Side Chains at the Interface of a Minibinder and Ribosomal Protein S15

A tryptophan on a helix, with a leucine and a methionine beside it, is the most distinctive residue of this site. Histidine, arginine and lysine side chains border that nonpolar patch. The target is 30S ribosomal protein S15 from Basidiomycota, and the sequence here may be one domain of it.

Target: MPKIRTTRTKKPPEGFEDIEGILDDYAKKMRDAENESHEGKRKTESLWPIMRISHTRSRYIYELYYKREAISKELYDWLLKEGYADNK

Starting minibinder, 89 residues: PFVHFQAMDLFFEFGEAAKNGTEDLVMLELLRAPDVGQAFLDIMDEVIAVTNSDEAADEDPDDSPMRRLVRHMRPFSRRLRRRLARLAQ

Structure prediction before any mutation:
């Protein structure tokens, strides 16, 4: 069972809707970066942009919780569990 | 502490610094916080390993932008590892 995807059927905690659009934008950017590889399907060519996008997303979520105090601990923990951010 | 975030920030700064020949500034920052420096090495090692795997598969002839960057990463990682080992003594 993959650890990355856990729930499509669970309701997200309150507050997710406020940031859902931004998180969808990050997901789109990652998909676009991956698809931009030529027919080569070379993992390496998309590695840098995907790492950068993923890092920026994690930093955004960290900032929301620790710096801005704009999301609850429940939502923050859920975001980490669902794989939206690194949990280190 | 968010050592990994700091290491990732410096990892991306290294990418720009390698283009400009200013890697030594990144080295100084990594040596100021050896735990960040070690996390940086772990990131570098993973990127190098993925790139080596592609080369072994013979999927790409040559000279991609990522391969050029890894050519800078290898000597930098060796220097950083050596410098961190000295600090631990």
């Amino acid at each position: 069972m993959p650890k990355i995807r856990t729930t499509r059927t669970k309701k997200p905690p309150e507050g997710f809707e406020d940031i859902e659009g931004i998180l969808d934008d990050y997901a789109k950017k990652m998909r676009d970066a991956e698809n931009e590889s030529h027919e080569g399907k070379r993992k390496t060519e998309s590695l840098w942009p995907i790492m950068r996008i993923s890092h920026t997303r994690s930093r955004y979520i960290y900032e929301l919780y620790y710096k801005r105090e704009a999301i609850s601990k429940e939502l923050y923990d859920w975001l980490l569990k669902e794989g939206y951010a690194d949990n280190k | 502490p968010f050592v990994h975030f700091q290491a990732m920030d410096l990892f991306f700064e290294f990418g720009e610094a390698a283009k400009n020949g200013t890697e030594d500034l990144v080295m100084l920052e990594l040596l100021r916080a050896p735990d960040v420096g070690q996390a940086f090495l772990d990131i570098m090692d993973e990127v190098i390993a993925v790139t080596n795997s592609d080369e072994a598969a013979d999927e790409d002839p040559d000279d991609s932008p990522m391969r050029r960057l890894v050519r800078h990463m290898r000597p930098f990682s060796r220097r950083l590892r050596r410098r961190l080992a000295r600090l631990a003594q």

All structures and changes in binding here come from computation, not experiment.

Helix 1 of the binder lies along the target from W48 to Y62, while helices 3 and 4 meet target T44, L47, W48 and M51. Each step makes a substitution in the binder and compares the result with the baseline, the best design up to that point.

Step 1. Q: Binder T51, in helix 3, rests against target T44. What does T51A do? A: Predicted binding is about the same, and the baseline stands. Alanine only grazes T44, while binder H4 picks up target D86 and K88, and binder V50 reaches target K43. These gains may offset the reduced contact.

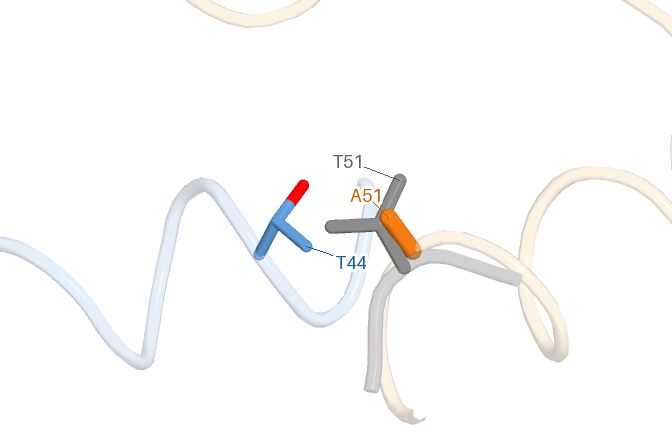
T51A beside target T44, with the old side chain in gray, the new one in orange and target residues in blue. The close-ups each come from a single predicted structure, whose polar contacts are dashed; only those that persist from model to model count as bonds in the text.

Step 2. Q: Binder D60 sits in a loop, just brushing target R42. How does D60W fare? A: The variant is predicted to bind worse and is set aside. It cannot be placed reliably on the target, so its contacts are unknown. Trading a small acid for a bulky ring near a positively charged stretch may be the cost.

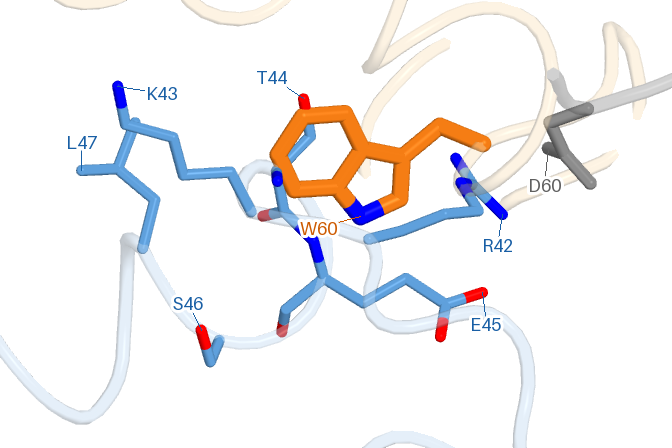
D60W laid onto the earlier design's pose, with target R42 through L47.

Step 3. Q: In helix 3, binder I43 makes only glancing contact with target M51. What follows from I43M? A: Worse binding is predicted, and isoleucine stays. No dependable model of the complex emerges to explain why. Possibly the flexible methionine supports the binder's own helix packing less well than a branched side chain.

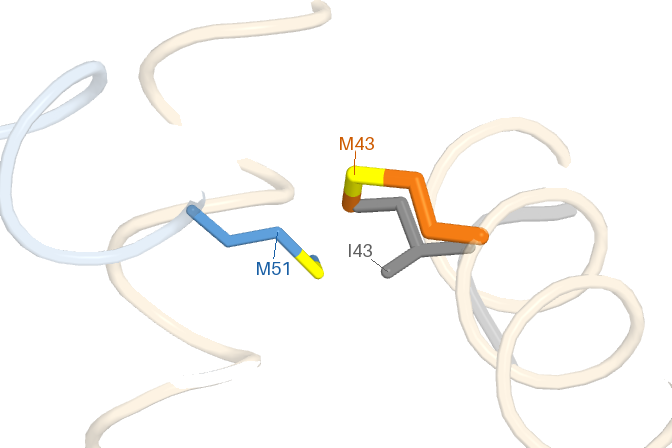
I43M near target M51.

Step 4. Q: Binder F2, in the loop before helix 1, leans on target Y62. What happens with F2P? A: This design is predicted to bind better and becomes the baseline. P2 lies against target K88, and helix 1 adds contacts: binder H4 with target D86, binder F5 with target R59, and binder M8 with target M51. Proline restricts the backbone, which may help the start of the helix settle against the target.

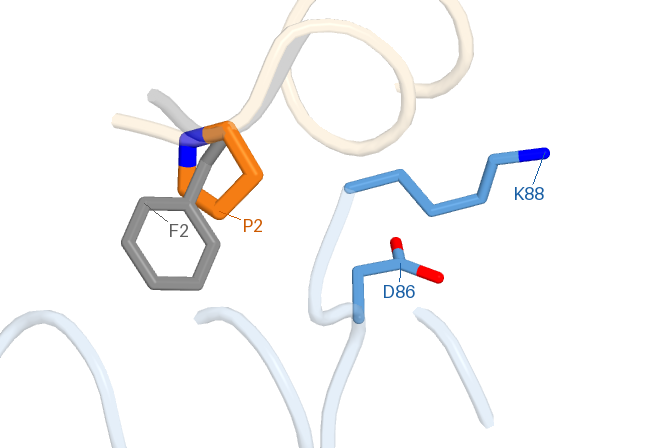
F2P with target D86 and K88, the old binder laid onto the new pose.

Step 5. Q: From helix 4, binder L69 presses on target W48. What is the effect of L69E? A: The substitution is predicted to worsen binding and is dropped. Glutamate hardly reaches W48. Binder F12 also loses W48, binder V50 loses target K43, and binder D54 shifts its packing from target R42 to T44. A charge probably sits poorly in the nonpolar cluster around the tryptophan, where it would have to shed water.

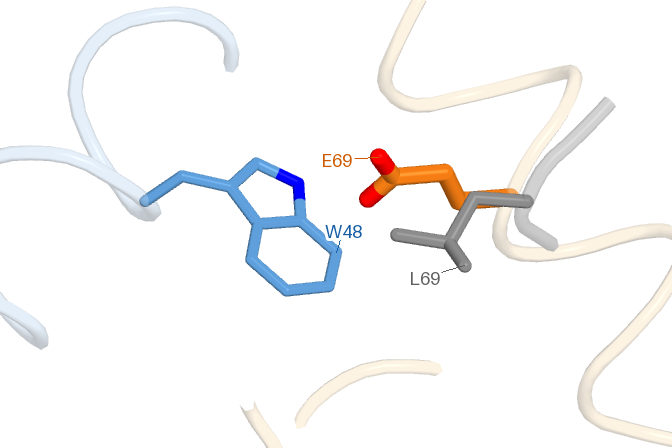
L69E beside target W48.

Step 6. Q: Binder F5, in helix 1, covers target H55, S58 and R59. How does F5P compare? A: It is predicted to bind worse, so F5 remains. Proline only skims H55 and R59, although binder P2 now meets target Y66 and binder D54 meets target T44. Proline lacks a backbone amide hydrogen and has little reach, so here it may both distort the helix and leave the target surface uncovered.

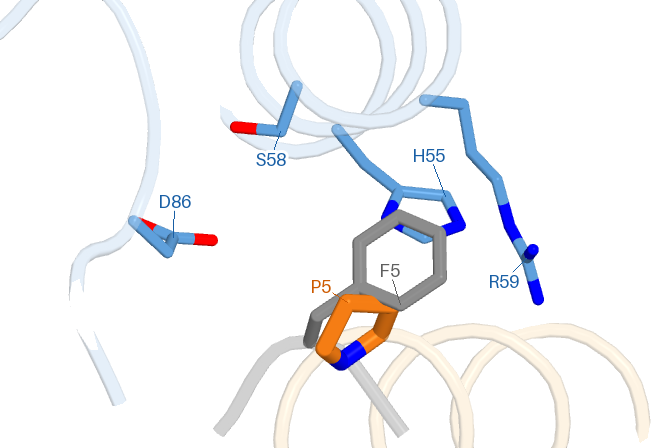
F5P with target H55, S58, R59 and D86.

Step 7. Q: Back at binder L69, which lies against target W48, what does L69I do? A: The prediction is essentially unchanged, and leucine is kept. Isoleucine preserves the contact with W48. Taken with the glutamate result, this suggests that nonpolar character matters more here than the exact branching.

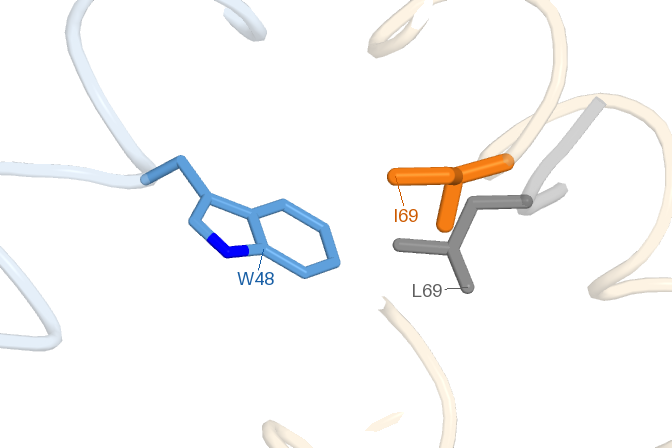
L69I beside target W48.

Step 8. Q: Binder M8, in helix 1, touches target M51 and H55. What comes of M8Q? A: Binding is predicted to be worse, and the baseline holds. Glutamine keeps H55 but loses M51, while binder H4 gains target K88. The two side chains are similar in length, so the likely trouble is a polar amide where a thioether met the target's methionine.

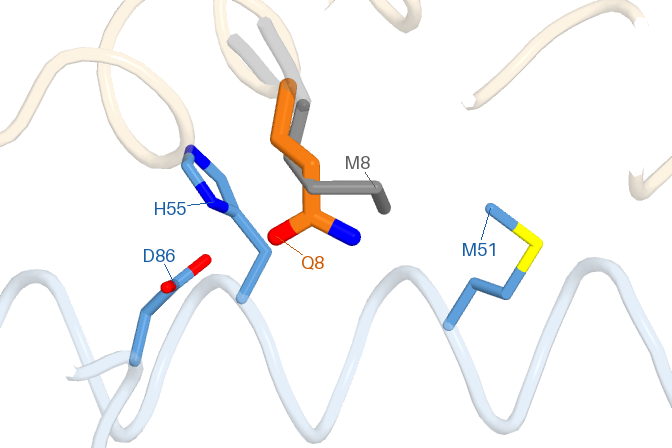
M8Q with target M51, H55 and D86.

Step 9. Q: A turn further along helix 1, binder F12 sits among target W48, M51, R52 and H55. What about F12Q? A: This variant is predicted to bind far worse and is discarded. Its position on the target is too uncertain to read contacts from. The phenyl ring probably anchors the interface, offering a broad nonpolar face that glutamine cannot supply.

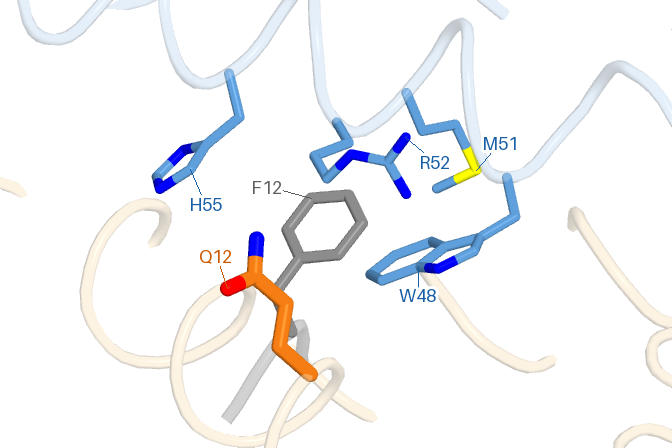
F12Q with target W48, M51, R52 and H55.

Step 10. Q: Binder I43 lies at the very edge of contact with target M51. How does I43V turn out? A: It is predicted to bind about as well as the baseline, which keeps isoleucine. Valine has the same faint contact with M51. Both residues branch at the beta carbon and methionine does not, so shape may count for more than length here.

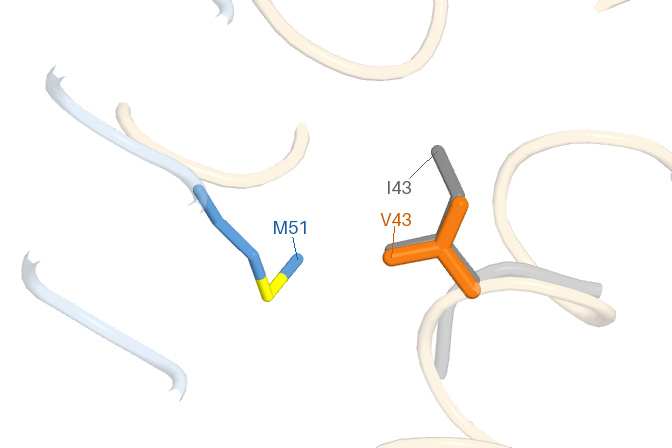
I43V near target M51.

Step 11. Q: The ring of binder F5 spans target H55, S58 and R59. Where does F5D leave the design? A: Predicted binding stays level, and F5 is retained. Aspartate still lies against H55 and R59 and forms a hydrogen bond to S58, but it comes close to the like charge of target D86. Gain and repulsion may cancel. An aromatic ring seems optional here, which points to proline's geometry as the earlier problem.

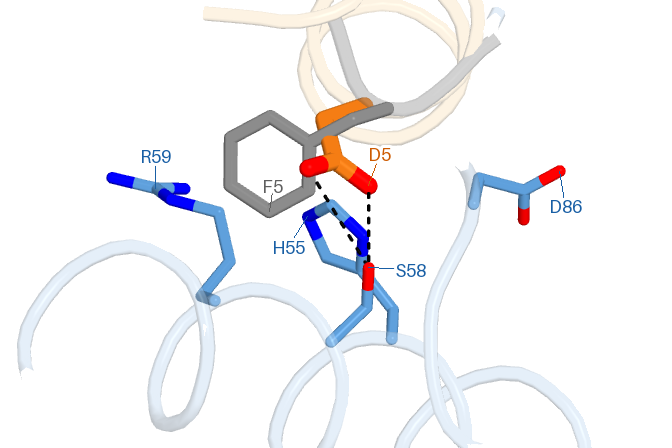
F5D with target H55, S58, R59 and D86.

Step 12. Q: Binder V47, in helix 3, contacts target L47 and M51. What does V47F bring? A: Better binding is predicted, and the baseline now carries F2P/V47F. Phenylalanine keeps L47 and M51 and extends to target T44 and W48. The larger side chain likely fills space that valine leaves open, burying more of the nonpolar patch.

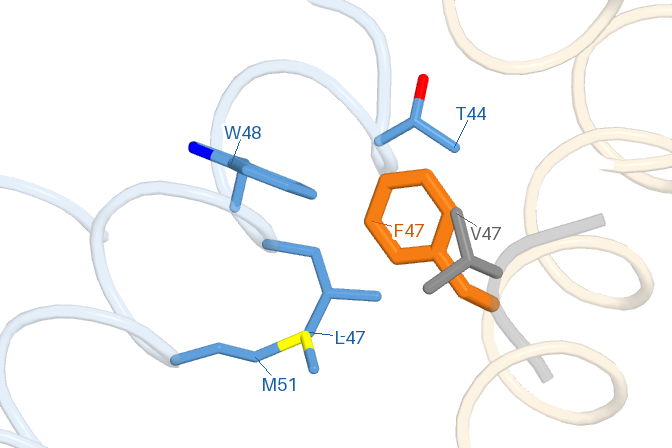
V47F with target T44, L47, W48 and M51.

Step 13. Q: In helix 4, binder M73 only grazes target W48. What is the result of M73Q? A: The design is predicted to bind worse, so methionine stays. Glutamine has no consistent partner on the target. Binder T51 gains a hydrogen bond to target T44, but the backbone hydrogen bond between binder V3 and target K88 goes, as does the contact of binder M8 with target M51. Such scattered changes suggest that M73 helps hold the binder's helices in position.

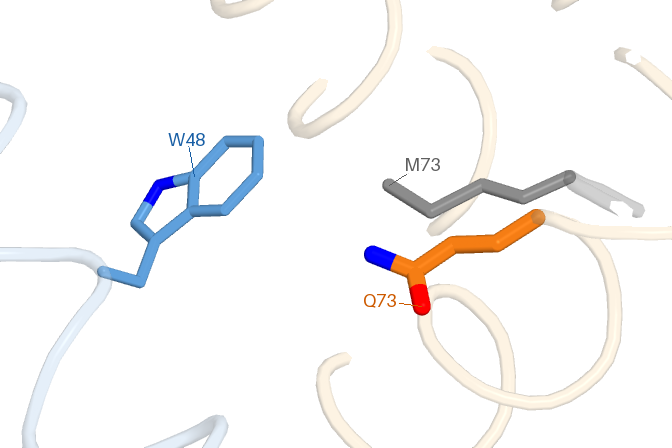
M73Q near target W48.

Step 14. Q: Binder T51 still rests on target T44. What does T51A do in the F2P/V47F background? A: This time it is predicted to bind better, and it joins the baseline. Alanine again scarcely meets T44. Binder D62 gains a salt bridge to target R42 and binder M66 reaches target E45, while binder V50 loses target L47. With binder F47 a turn away and also on T44, a smaller residue may let the neighbourhood settle, though the role of F47 is not isolated from that of P2.

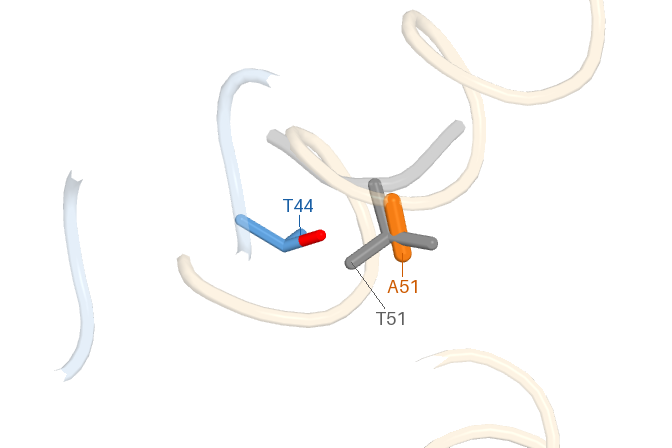
T51A beside target T44.

Step 15. Q: Binder S53, in helix 3, forms a hydrogen bond with target K43. How does S53E fare? A: There is no clear change in predicted binding, and serine is kept. Glutamate makes a salt bridge with the same lysine. One polar interaction replaces another, and competition from water may leave little net gain.

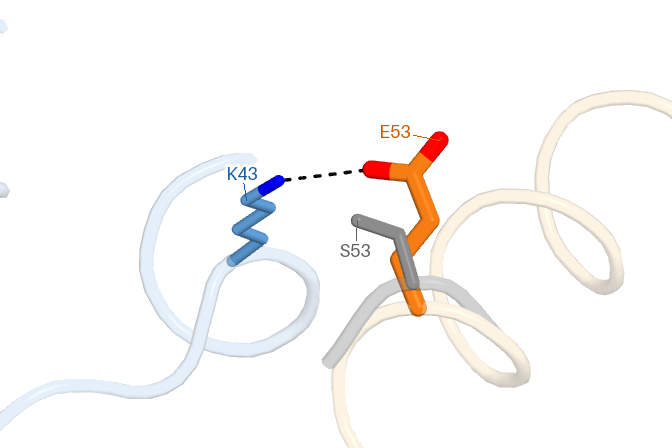
S53E beside target K43.

Step 16. Q: From a loop, binder D58 makes a salt bridge with target R42. What happens with D58V? A: The two designs are predicted to bind about equally, so the baseline is unchanged. Valine makes no lasting contact, but binder D60 moves against R42 and takes over the salt bridge. Binder R67 also comes near that like-charged arginine, while binder H4 and F5 lose their packing against target K88 and D86, respectively. Neighbouring acids appear able to cover for one another.

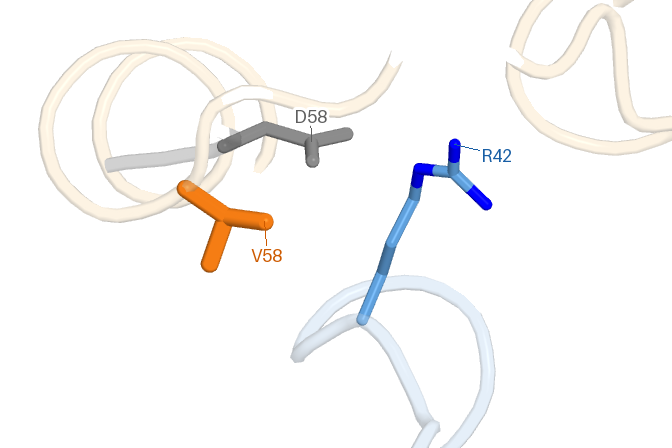
D58V near target R42.

Step 17. Q: Binder M66, in helix 4, lies across target T44, E45 and W48. What does M66W do? A: It is predicted to bind worse and is not carried forward. Tryptophan keeps E45 and W48 but gives up T44. Binder V50 regains target L47, and binder H4 loses target K88. A rigid ring probably follows this surface less closely than a flexible methionine does.

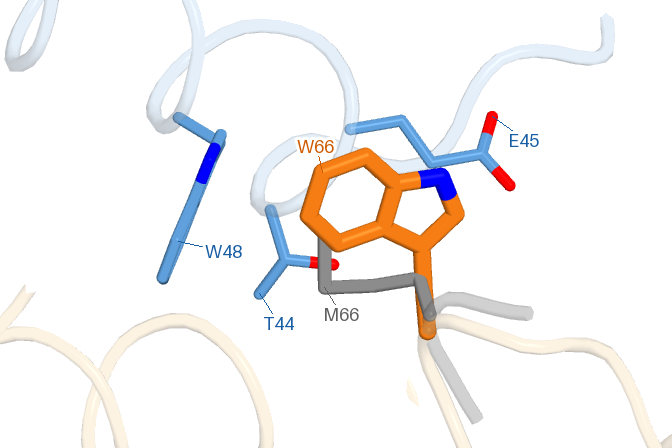
M66W with target T44, E45 and W48.

The best design of the series is F2P/V47F/T51A, from step 14. It is predicted to bind far better than the starting design, and its interface is modelled with confidence.

Final design: PPVHFQAMDLFFEFGEAAKNGTEDLVMLELLRAPDVGQAFLDIMDEFIAVANSDEAADEDPDDSPMRRLVRHMRPFSRRLRRRLARLAQ

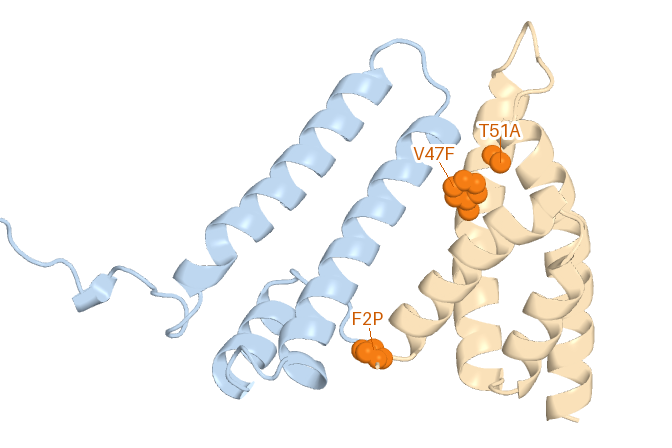
The whole final complex, with the target in pale blue, the binder in pale orange and the side chains changed by F2P/V47F/T51A as orange spheres.

What, then, does this target want from a binder? Above all, the predictions favor a fitted nonpolar cover over target W48 and M51. In this binder that means phenylalanine at positions 12 and 47, methionine at 8 and 66, and leucine or isoleucine at 69. Binder F11 shares the patch, though no step tests it. Just behind the interface, the predictions favor methionine at binder position 73 and isoleucine or valine at 43. They also favor proline at 2 and, once P2 and F47 are present, alanine at 51.

Around this core, the models pair the target's polar border with acids and hydrogen-bonding groups. Binder D9 meets target H55 and R59, binder H4 meets target D86, and binder D54 holds the backbone of target K43 and T44, although none of these is varied. Acids in a binder loop face target R42. Parts of the border look tolerant: binder position 5 accepts phenylalanine or aspartate, 53 accepts serine or glutamate, and 58 can lose its acid when another is nearby.

The predictions disfavor polar or charged replacements at binder positions 8, 69, 73 and especially 12, along with proline at 5 and methionine at 43. Added bulk is expected to help only where it fits, as phenylalanine appears to at 47, while tryptophan at 60 or 66 is predicted to weaken binding.